# Antibody Fv substitutions against a Streptomyces peptidoglycan binding-like domain

Target sequence: MLREGDSGPEVVELQQRLTQLLQYIGVADGKYDAGLRRIVSSYQDQHDITGDPDGVYGENTRRDLESRTDEP

Starting Fv: VH: EVQLVESGAEVKKPGASVKVSCKASGYTFTNHFMHWVRQAPGQRLEWMGWIIPLNGETKYSQKFQDRVTITRDTSASTAYMELSSLRSEDTAIYYCARLGSYDDDDSPYGVSRGLDYWGQGTLVTVSS VL: QSALTQPASVSGSPGQSITISCTGTSSDIVGLNYLSWFQQHPGKAPKLMLYDVSKRASGVSSRFSGSKSGNTASLTISGLQAEDEADYYCSSPAKHEGIVFGGGTKLTVL

Co-folded model of the target and the binder:
């Protein structure tokens, strides 16, 4: 589970997977900032993701994103 | 407002290279990916690659990866696309196109709005 | 081989509604949630009409609407006008990176 304030390689992977969908428009710097939170929230809305907090990359959001993207 | 102005038409011989420029104005150049898309006469649009102007990172279409180089000069707000080893089938109009964002046209972070602004196109003609 | 298939042409009369389809035909197109539509008049650059299936780009008339069902997205133009005569392209991100464009649809207004 990744959220605003987190950092590291799992955040880099999240950013790179969103870049494959043209949804992340910044550098994949491994920092889960307010911008990334908004992008994850928008992703959850677009894909009707339930079960994860808004703007939080939990198991349900991860499962959906990993089904649509290649491992970077 | 937002404008992407491309360099002028080029005539090249097979085997040569071409470098097309795309000067951006009306927004913060480093906040938006720049894409390159081409269109041969009577053909579909064909994606070539993108660049992240902030750090210079690129991604290329598999078809073009051996021949295309996309660069930028952030001080000039300009992206470049260079295509080498030109063939007659590379005759096309080459477009730059910006990836937009939701919150405003100049937000460093936001949800993508697709390729919202395009250059006017650069005709590259490859003939012997 | 195109991963996005569009009809080659569609036609309609002024005032009618028409629909242009775009079907994902490759596993690389896993859902069409980020599908865009572009209008291109002869000699002009493409213009973004819709993004994310149904969201209108800035300044685009409400006569243009979008939807999807399964692996098919649709652009609907209501109240057809002569200036709507153009080529229309769909596009989508693909699983193996980059953007795939459909083959284009020529809309003729008779």
């Amino acid at each position: 589970m990744l959220r605003e304030g987190d950092s590291g390689p799992e955040v880099v992977e999240l950013q790179q997977r969103l870049t494959q969908l043209l949804q992340y428009i910044g550098v994949a710097d491994g920092k889960y900032d307010a911008g990334l939170r908004r992008i994850v929230s928008s992703y959850q809305d677009q894909h009707d993701i339930t079960g994860d907090p808004d703007g939080v990359y939990g198991e349900n959001t991860r499962r959906d994103l990993e089904s649509r993207t290649d491992e970077p | 407002e937002v404008q992407l102005v491309e360099s002028g038409a080029e005539v090249k011989k097979p085997g040569a290279s071409v470098k097309v420029s795309c000067k951006a104005s009306g927004y913060t150049f480093t906040n938006h990916f720049m894409h390159w898309v081409r269109q041969a006469p009577g053909q579909r649009l064909e994606w070539m690659g993108w660049i992240i102007p902030l750090n210079g990172e690129t991604k290329y279409s598999q078809k073009f990866q051996d021949r295309v180089t996309i660069t930028r000069d952030t001080s000039a707000s300009t992206a470049y696309m260079e295509l080498s080893s030109l063939r007659s089938e590379d005759t096309a109009i080459y477009y730059c196109a910006r990836l937009g964002s939701y919150d405003d046209d100049d937000s460093p972070y936001g949800v993508s709005r697709g390729l919202d602004y395009w250059g006017q196109g650069t005709l590259v003609t490859v003939s012997s | 081989q195109s991963a996005l298939t569009q009809p080659a042409s569609v036609s309609g009369s002024p005032g009618q509604s028409i629909t242009i389809s775009c079907t994902g035909t490759s596993s690389d197109i896993v859902g069409l949630n980020y599908l865009s539509w572009f209008q291109q008049h002869p000699g002009k650059a493409p213009k973004l009409m819709l993004y994310d299936v149904s969201k209108r780009a800035s300044g685009v008339s409400s006569r243009f609407s979008g939807s999807k069902s399964g692996n098919t997205a649709s652009l609907t133009i209501s109240g057809l006008q002569a200036e709507d005569e153009a080529d229309y392209y769909c596009s989508s991100p693909a699983k193996h990176e980059g953007i795939v464009f459909g083959g284009g649809t020529k809309l003729t207004v008779l």

The target was a peptidoglycan binding-like domain-containing protein from Streptomyces, possibly just one domain of it. The site centred on a loop running from Leu22 to Val27, just after helical Thr19 and Leu21. The heavy chain covered Thr19, Ile25 and Val27, while the light chain reached Leu21, Leu22 and a polar flank of Gln46, His47, Arg68 and Asp70.

All structures and binding outcomes here were computed, not measured. Numbering is sequential along each chain. Antibody residues are labelled heavy or light, and unlabelled residues belong to the target. Each candidate was compared with the parent, the best design at that point.

## 1. Heavy G110P

Heavy G110P had the predicted advantage over the starting Fv. In CDR-H3, the glycine had only grazed Gln23, Ile25 and Ile39, whereas the proline ring rested against Ile25. Heavy Tyr109 also gained Ala34, although light Asn33 lost contacts with Gln46. Proline plausibly supplied a nonpolar partner for Ile25 while stiffening the long loop. This candidate became the parent.

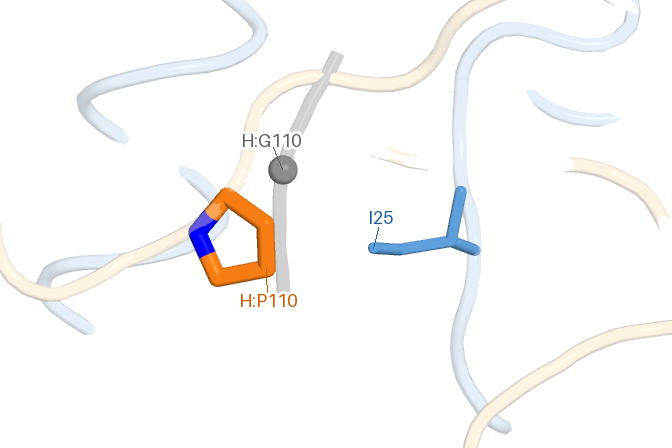
Heavy G110P beside Ile25, with the old side chain in gray, the new one in orange and target residues in blue. Each close-up shows one of several predicted models, with close polar atoms joined by dashes; the text goes by what most predictions agree on, which may be fewer bonds.

## 2. Heavy L54F and L99Y

With heavy L54F and L99Y, predicted recognition of the target was poorer. In CDR-H2, heavy Leu54 had lain against Val27, but phenylalanine found no steady partner. In CDR-H3, heavy Tyr99 pressed against Leu22, which the leucine had only brushed, while heavy Ser112 lost its hydrogen bond to the Leu22 backbone. Either substitution could have been responsible, and neither was kept.

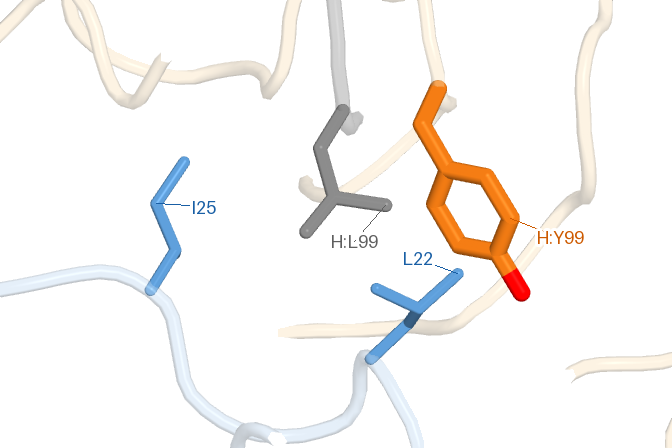
Heavy L99Y with Leu22 and Ile25.

## 3. Heavy N31P

When heavy N31P was introduced, predicted binding held steady. This CDR-H1 position sat at the rim, where asparagine skimmed Ile25 and proline skimmed Ile25 and Gly26. It was probably too peripheral to matter much, and the parent stayed despite some added light-chain contacts.

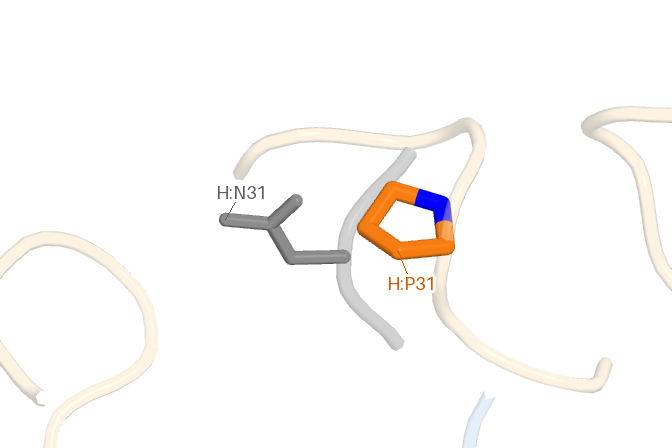
Close-up of heavy N31P, with no target residue near enough to be drawn.

## 4. Light P93I

Light P93I was logged as likely looser than the parent. Both side chains met Leu21 and Leu22 from CDR-L3. Light Tyr34 lost Leu21, while heavy Phe33 and heavy Trp50 gained Leu22. Isoleucine preserved the nonpolar chemistry, so the missing ingredient may have been proline's compact ring or its restraint on the backbone. The substitution was dropped.

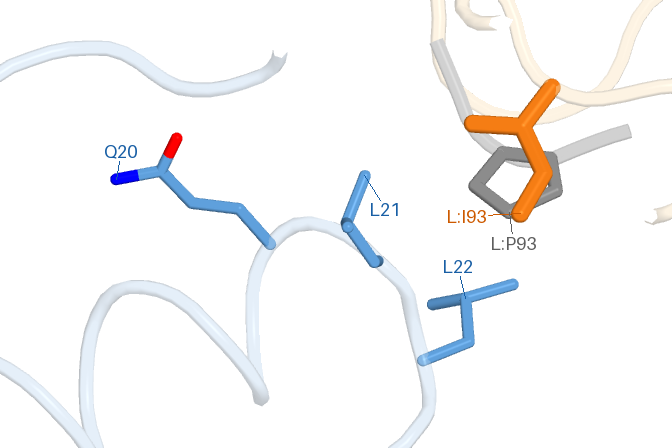
Light P93I with Gln20, Leu21 and Leu22.

## 5. Heavy L99Y and light G31D

The bottom line on heavy L99Y with light G31D was poorer predicted binding. In CDR-L1, light Asp31 formed a salt bridge with Arg68, which glycine had scarcely reached, and heavy Tyr99 again met Leu22. However, the heavy Ser112 hydrogen bond disappeared, and light Tyr34 and light Pro93 both lost Leu21. These central losses may have outweighed the new charge pair. The parent was retained.

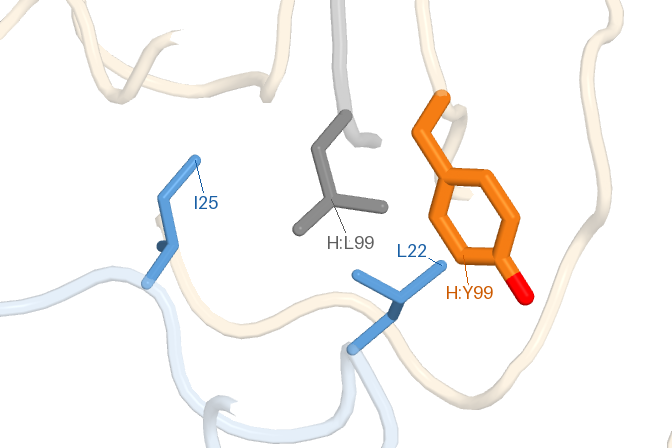
Heavy L99Y beside Leu22 and Ile25.

## 6. Heavy S107D and light G31D

Heavy S107D with light G31D yielded an Fv predicted to grip less firmly. In CDR-H3, heavy Ser107 had leaned on Arg38, but aspartate made no lasting contact despite its complementary charge. Heavy Tyr109 also left Ala34 and Gly35. Light Asp31 again paired with Arg68, while light Val30 lost its backbone hydrogen bond to that arginine. The cost could not be assigned to either substitution, and both were discarded.

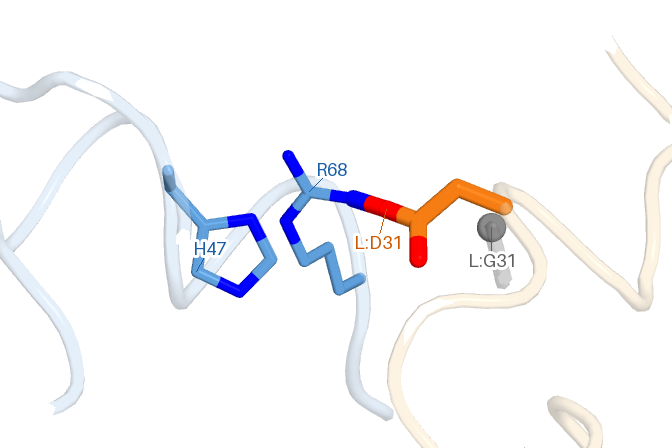
Light G31D with His47 and Arg68.

## 7. Heavy S112I

Heavy S112I left the predicted advantage with the parent. The CDR-H3 serine had touched Gln23 and hydrogen-bonded to the Leu22 backbone. Isoleucine kept Gln23 and added Ile25, but had no hydroxyl to make that bond, and heavy Tyr109 lost Ala34. A small polar side chain appeared to suit this exposed backbone better than extra hydrophobic bulk.

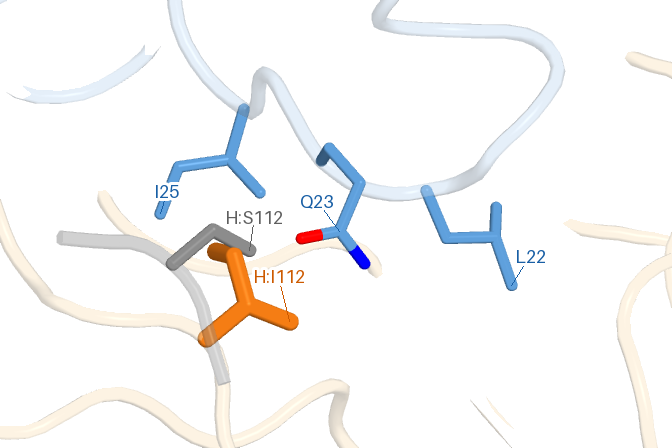
Heavy S112I with Leu22, Gln23 and Ile25.

## 8. Heavy L99Y

With heavy L99Y alone, predicted recognition was intact. Tyrosine replaced glancing contacts with closer packing against Leu22, which heavy Phe33 and heavy His35 also reached. Heavy Tyr109 lost Ala34, and light Lys95 traded Arg68 for a salt bridge with Asp70. The parent stayed. The tie suggested that the accompanying substitutions had contributed to the declines in candidates 2 and 5.

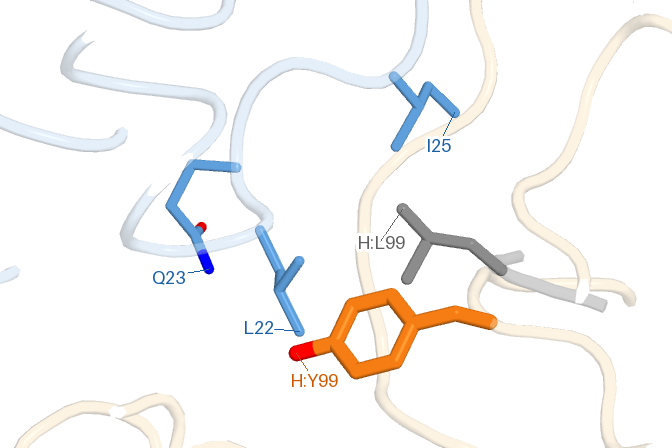
Heavy L99Y with Leu22, Gln23 and Ile25.

## 9. Heavy D103P and light Y34S

When heavy D103P and light Y34S were introduced, predicted binding improved. In CDR-H3, heavy Asp103 had been in marginal contact with Arg38, and proline had no steady partner. In CDR-L1, light Tyr34 had spanned Leu21, Gln23, Gln46 and His47, hydrogen-bonding to the last. Serine gave these up for a hydrogen bond to the Leu21 backbone, and light Asp52 in CDR-L2 gained one to Gln23.

The new polar contacts or a stiffer CDR-H3 could have explained the gain, but this candidate could not separate them. Both substitutions passed into the new parent.

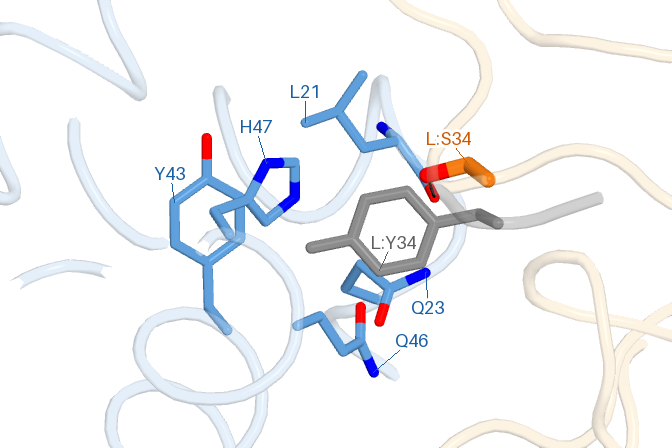
Light Y34S with Leu21, Gln23, Tyr43, Gln46 and His47.

## 10. Light S34Y

The reversion light S34Y was likely on par with the parent in predicted binding. Tyrosine gave up the serine's backbone bond, covered Leu21, Gln23 and Tyr43, and hydrogen-bonded to Gln46 and His47. Either residue apparently served here. That pointed to heavy D103P as the main source of the preceding gain, perhaps through loop shape, since its contacts offered no explanation. Light Ser34 was kept.

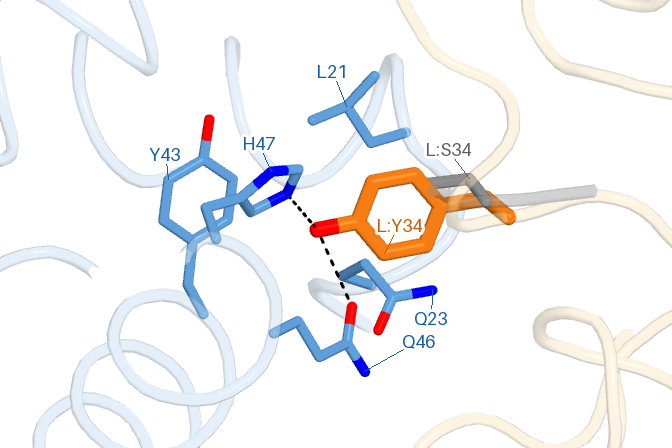
Light S34Y with Leu21, Gln23, Tyr43, Gln46 and His47.

## 11. Light P93I

On the updated parent, the verdict on light P93I was much poorer predicted binding. Isoleucine again touched Leu21 and Leu22, while light Asp52 lost its hydrogen bond to Gln23. These modest contact changes hardly explained so large a drop, which fitted a structural role for the proline. The parent was unchanged.

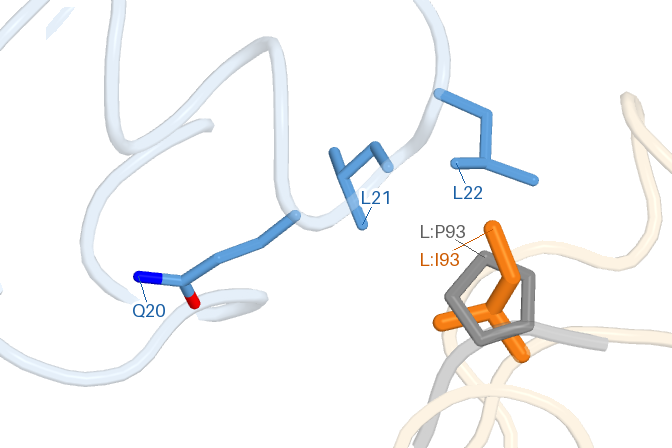
Light P93I beside Gln20, Leu21 and Leu22.

## 12. Heavy I52V

Heavy I52V gave an Fv expected to hold the target less firmly. The CDR-H2 isoleucine had lightly touched Gly26 and Val27, and the shorter valine grazed only Val27. The missing carbon may have left a small gap, although such faint contacts were weak evidence. Isoleucine was retained.

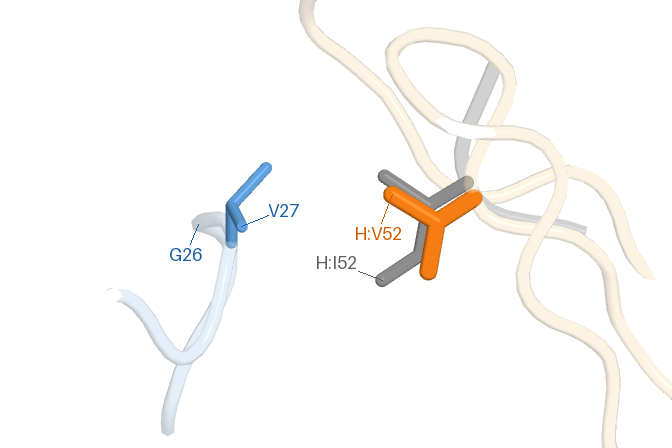
Heavy I52V with Gly26 and Val27.

## 13. Heavy L99Y

Heavy L99Y, set against the updated parent, conceded the predicted advantage. Leucine had skimmed Leu22, Tyr24 and Ile25. Tyrosine concentrated on Leu22, joined by heavy Phe33, heavy His35 and heavy Trp50. Meanwhile, light Pro93 lost both Leu21 and Leu22, and light Asp52 lost Gln23. The larger ring seemed to redistribute contacts toward the heavy chain rather than simply add them, and it was not adopted.

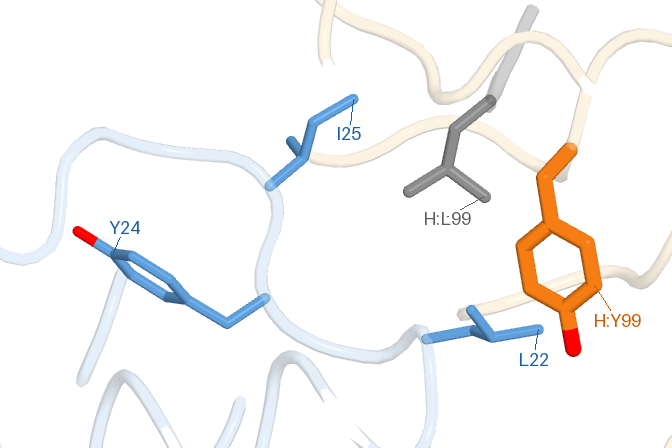
Heavy L99Y with Leu22, Tyr24 and Ile25.

## 14. Heavy N55Y and light H96R

With heavy N55Y and light H96R, predicted recognition was far poorer. In CDR-H2, tyrosine lay against Gly26 and Val27, where asparagine had just reached Val27. In CDR-L3, light His96 had hydrogen-bonded to Asp70 through backbone and side chain, but arginine scarcely met it despite the favorable charge.

The pose shifted, separating heavy Phe33 from Thr19, heavy Leu54 from Val27 and light Asp52 from Gln23. Either bulkier side chain could have displaced the Fv, and neither was carried forward.

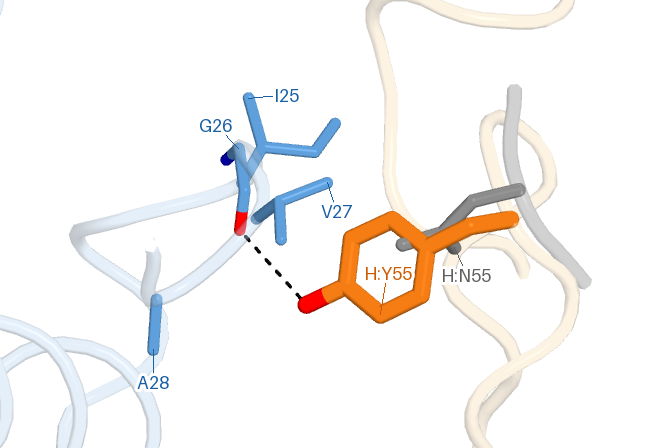
Heavy N55Y with Ile25, Gly26, Val27 and Ala28, the old binder laid onto the new pose.

## 15. Light P93T

When light P93T was introduced, predicted binding declined sharply. Threonine still contacted Leu21 and Leu22, but nearby light His96 lost its backbone hydrogen bond to Asp70. Since both a polar and a nonpolar branched replacement had fared badly, proline's shaping of CDR-L3 seemed the likeliest explanation. It stayed in the parent.

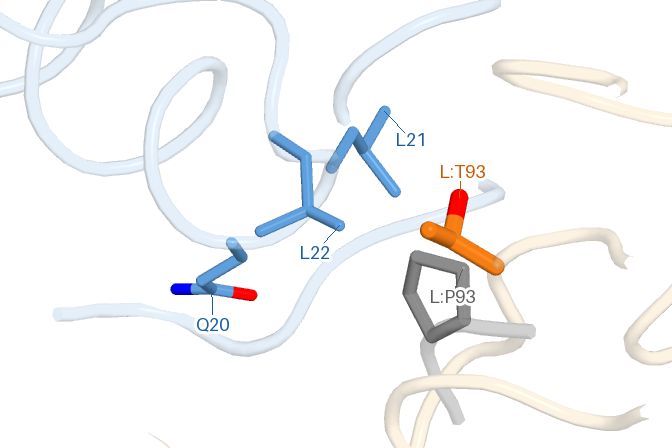
Light P93T with Gln20, Leu21 and Leu22.

## 16. Heavy L99Y and light G31D

Heavy L99Y with light G31D was logged as likely level with the updated parent. Light Asp31 formed its salt bridge with Arg68 and also hydrogen-bonded to His47. Heavy Tyr99 again engaged Leu22, while heavy Ser112 and light Pro93 lost that residue and light Asp52 lost Gln23. Relative to candidate 13, the aspartate seemed to offset the tyrosine's cost, although it had not helped in candidate 5. The parent remained.

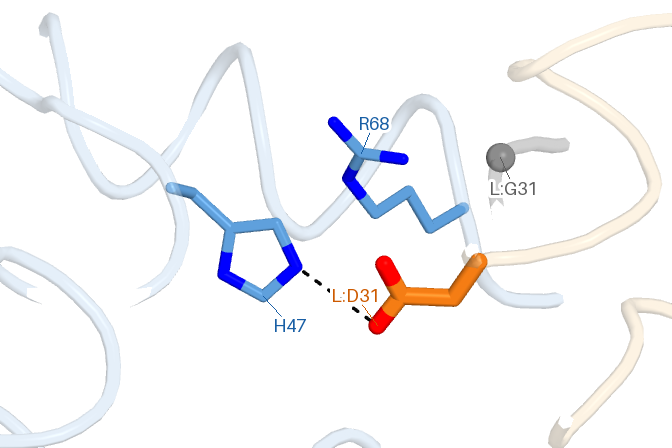
Light G31D beside His47 and Arg68.

## The resulting design

Candidate 9 was the best overall, carrying heavy G110P, heavy D103P and light Y34S. It was predicted to bind far better than the starting Fv, with a confidently modelled interface.

Final Fv: VH: EVQLVESGAEVKKPGASVKVSCKASGYTFTNHFMHWVRQAPGQRLEWMGWIIPLNGETKYSQKFQDRVTITRDTSASTAYMELSSLRSEDTAIYYCARLGSYPDDDSPYPVSRGLDYWGQGTLVTVSS VL: QSALTQPASVSGSPGQSITISCTGTSSDIVGLNSLSWFQQHPGKAPKLMLYDVSKRASGVSSRFSGSKSGNTASLTISGLQAEDEADYYCSSPAKHEGIVFGGGTKLTVL

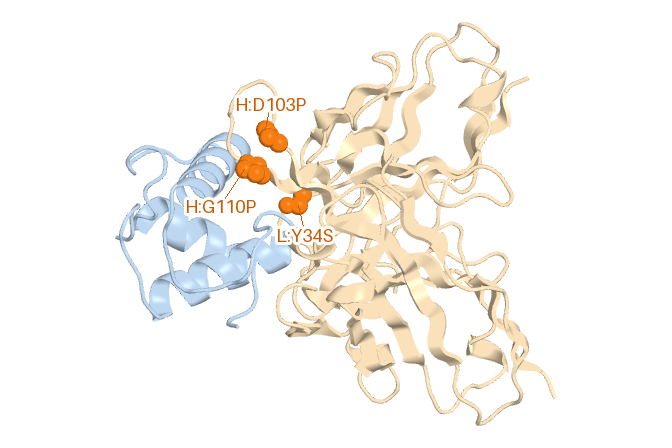
The whole final complex, with the target in pale blue, the Fv in pale orange and side chains that differ from the start as orange spheres.

## What this target wanted from a binder

The predictions favored compact nonpolar side chains around the target's central loop: light Pro93 against Leu21 and Leu22, light Ile99 against Leu22, heavy Pro110 against Ile25, and heavy Ile52 and heavy Leu54 near Val27. Aromatic heavy Phe33 and heavy Trp50 covered Thr19. Proline was also favored at heavy 103, apparently for loop shape.

The preferred polar contacts ran from heavy Ser112 to the Leu22 backbone, light Asp52 to Gln23 and Gln46, light Val30's backbone to Arg68, and light His96 to Asp70. Heavy Asp104 and heavy Ser107 met Arg38. Light position 34 accepted serine or tyrosine.

The models argued against replacing light Pro93, putting a bulky nonpolar residue at heavy 112, shortening heavy Ile52, or enlarging heavy 55 and light 96 together. Tyrosine at heavy 99 and candidates carrying light Asp31 were neutral at best, so added packing or a new salt bridge did not ensure a predicted gain.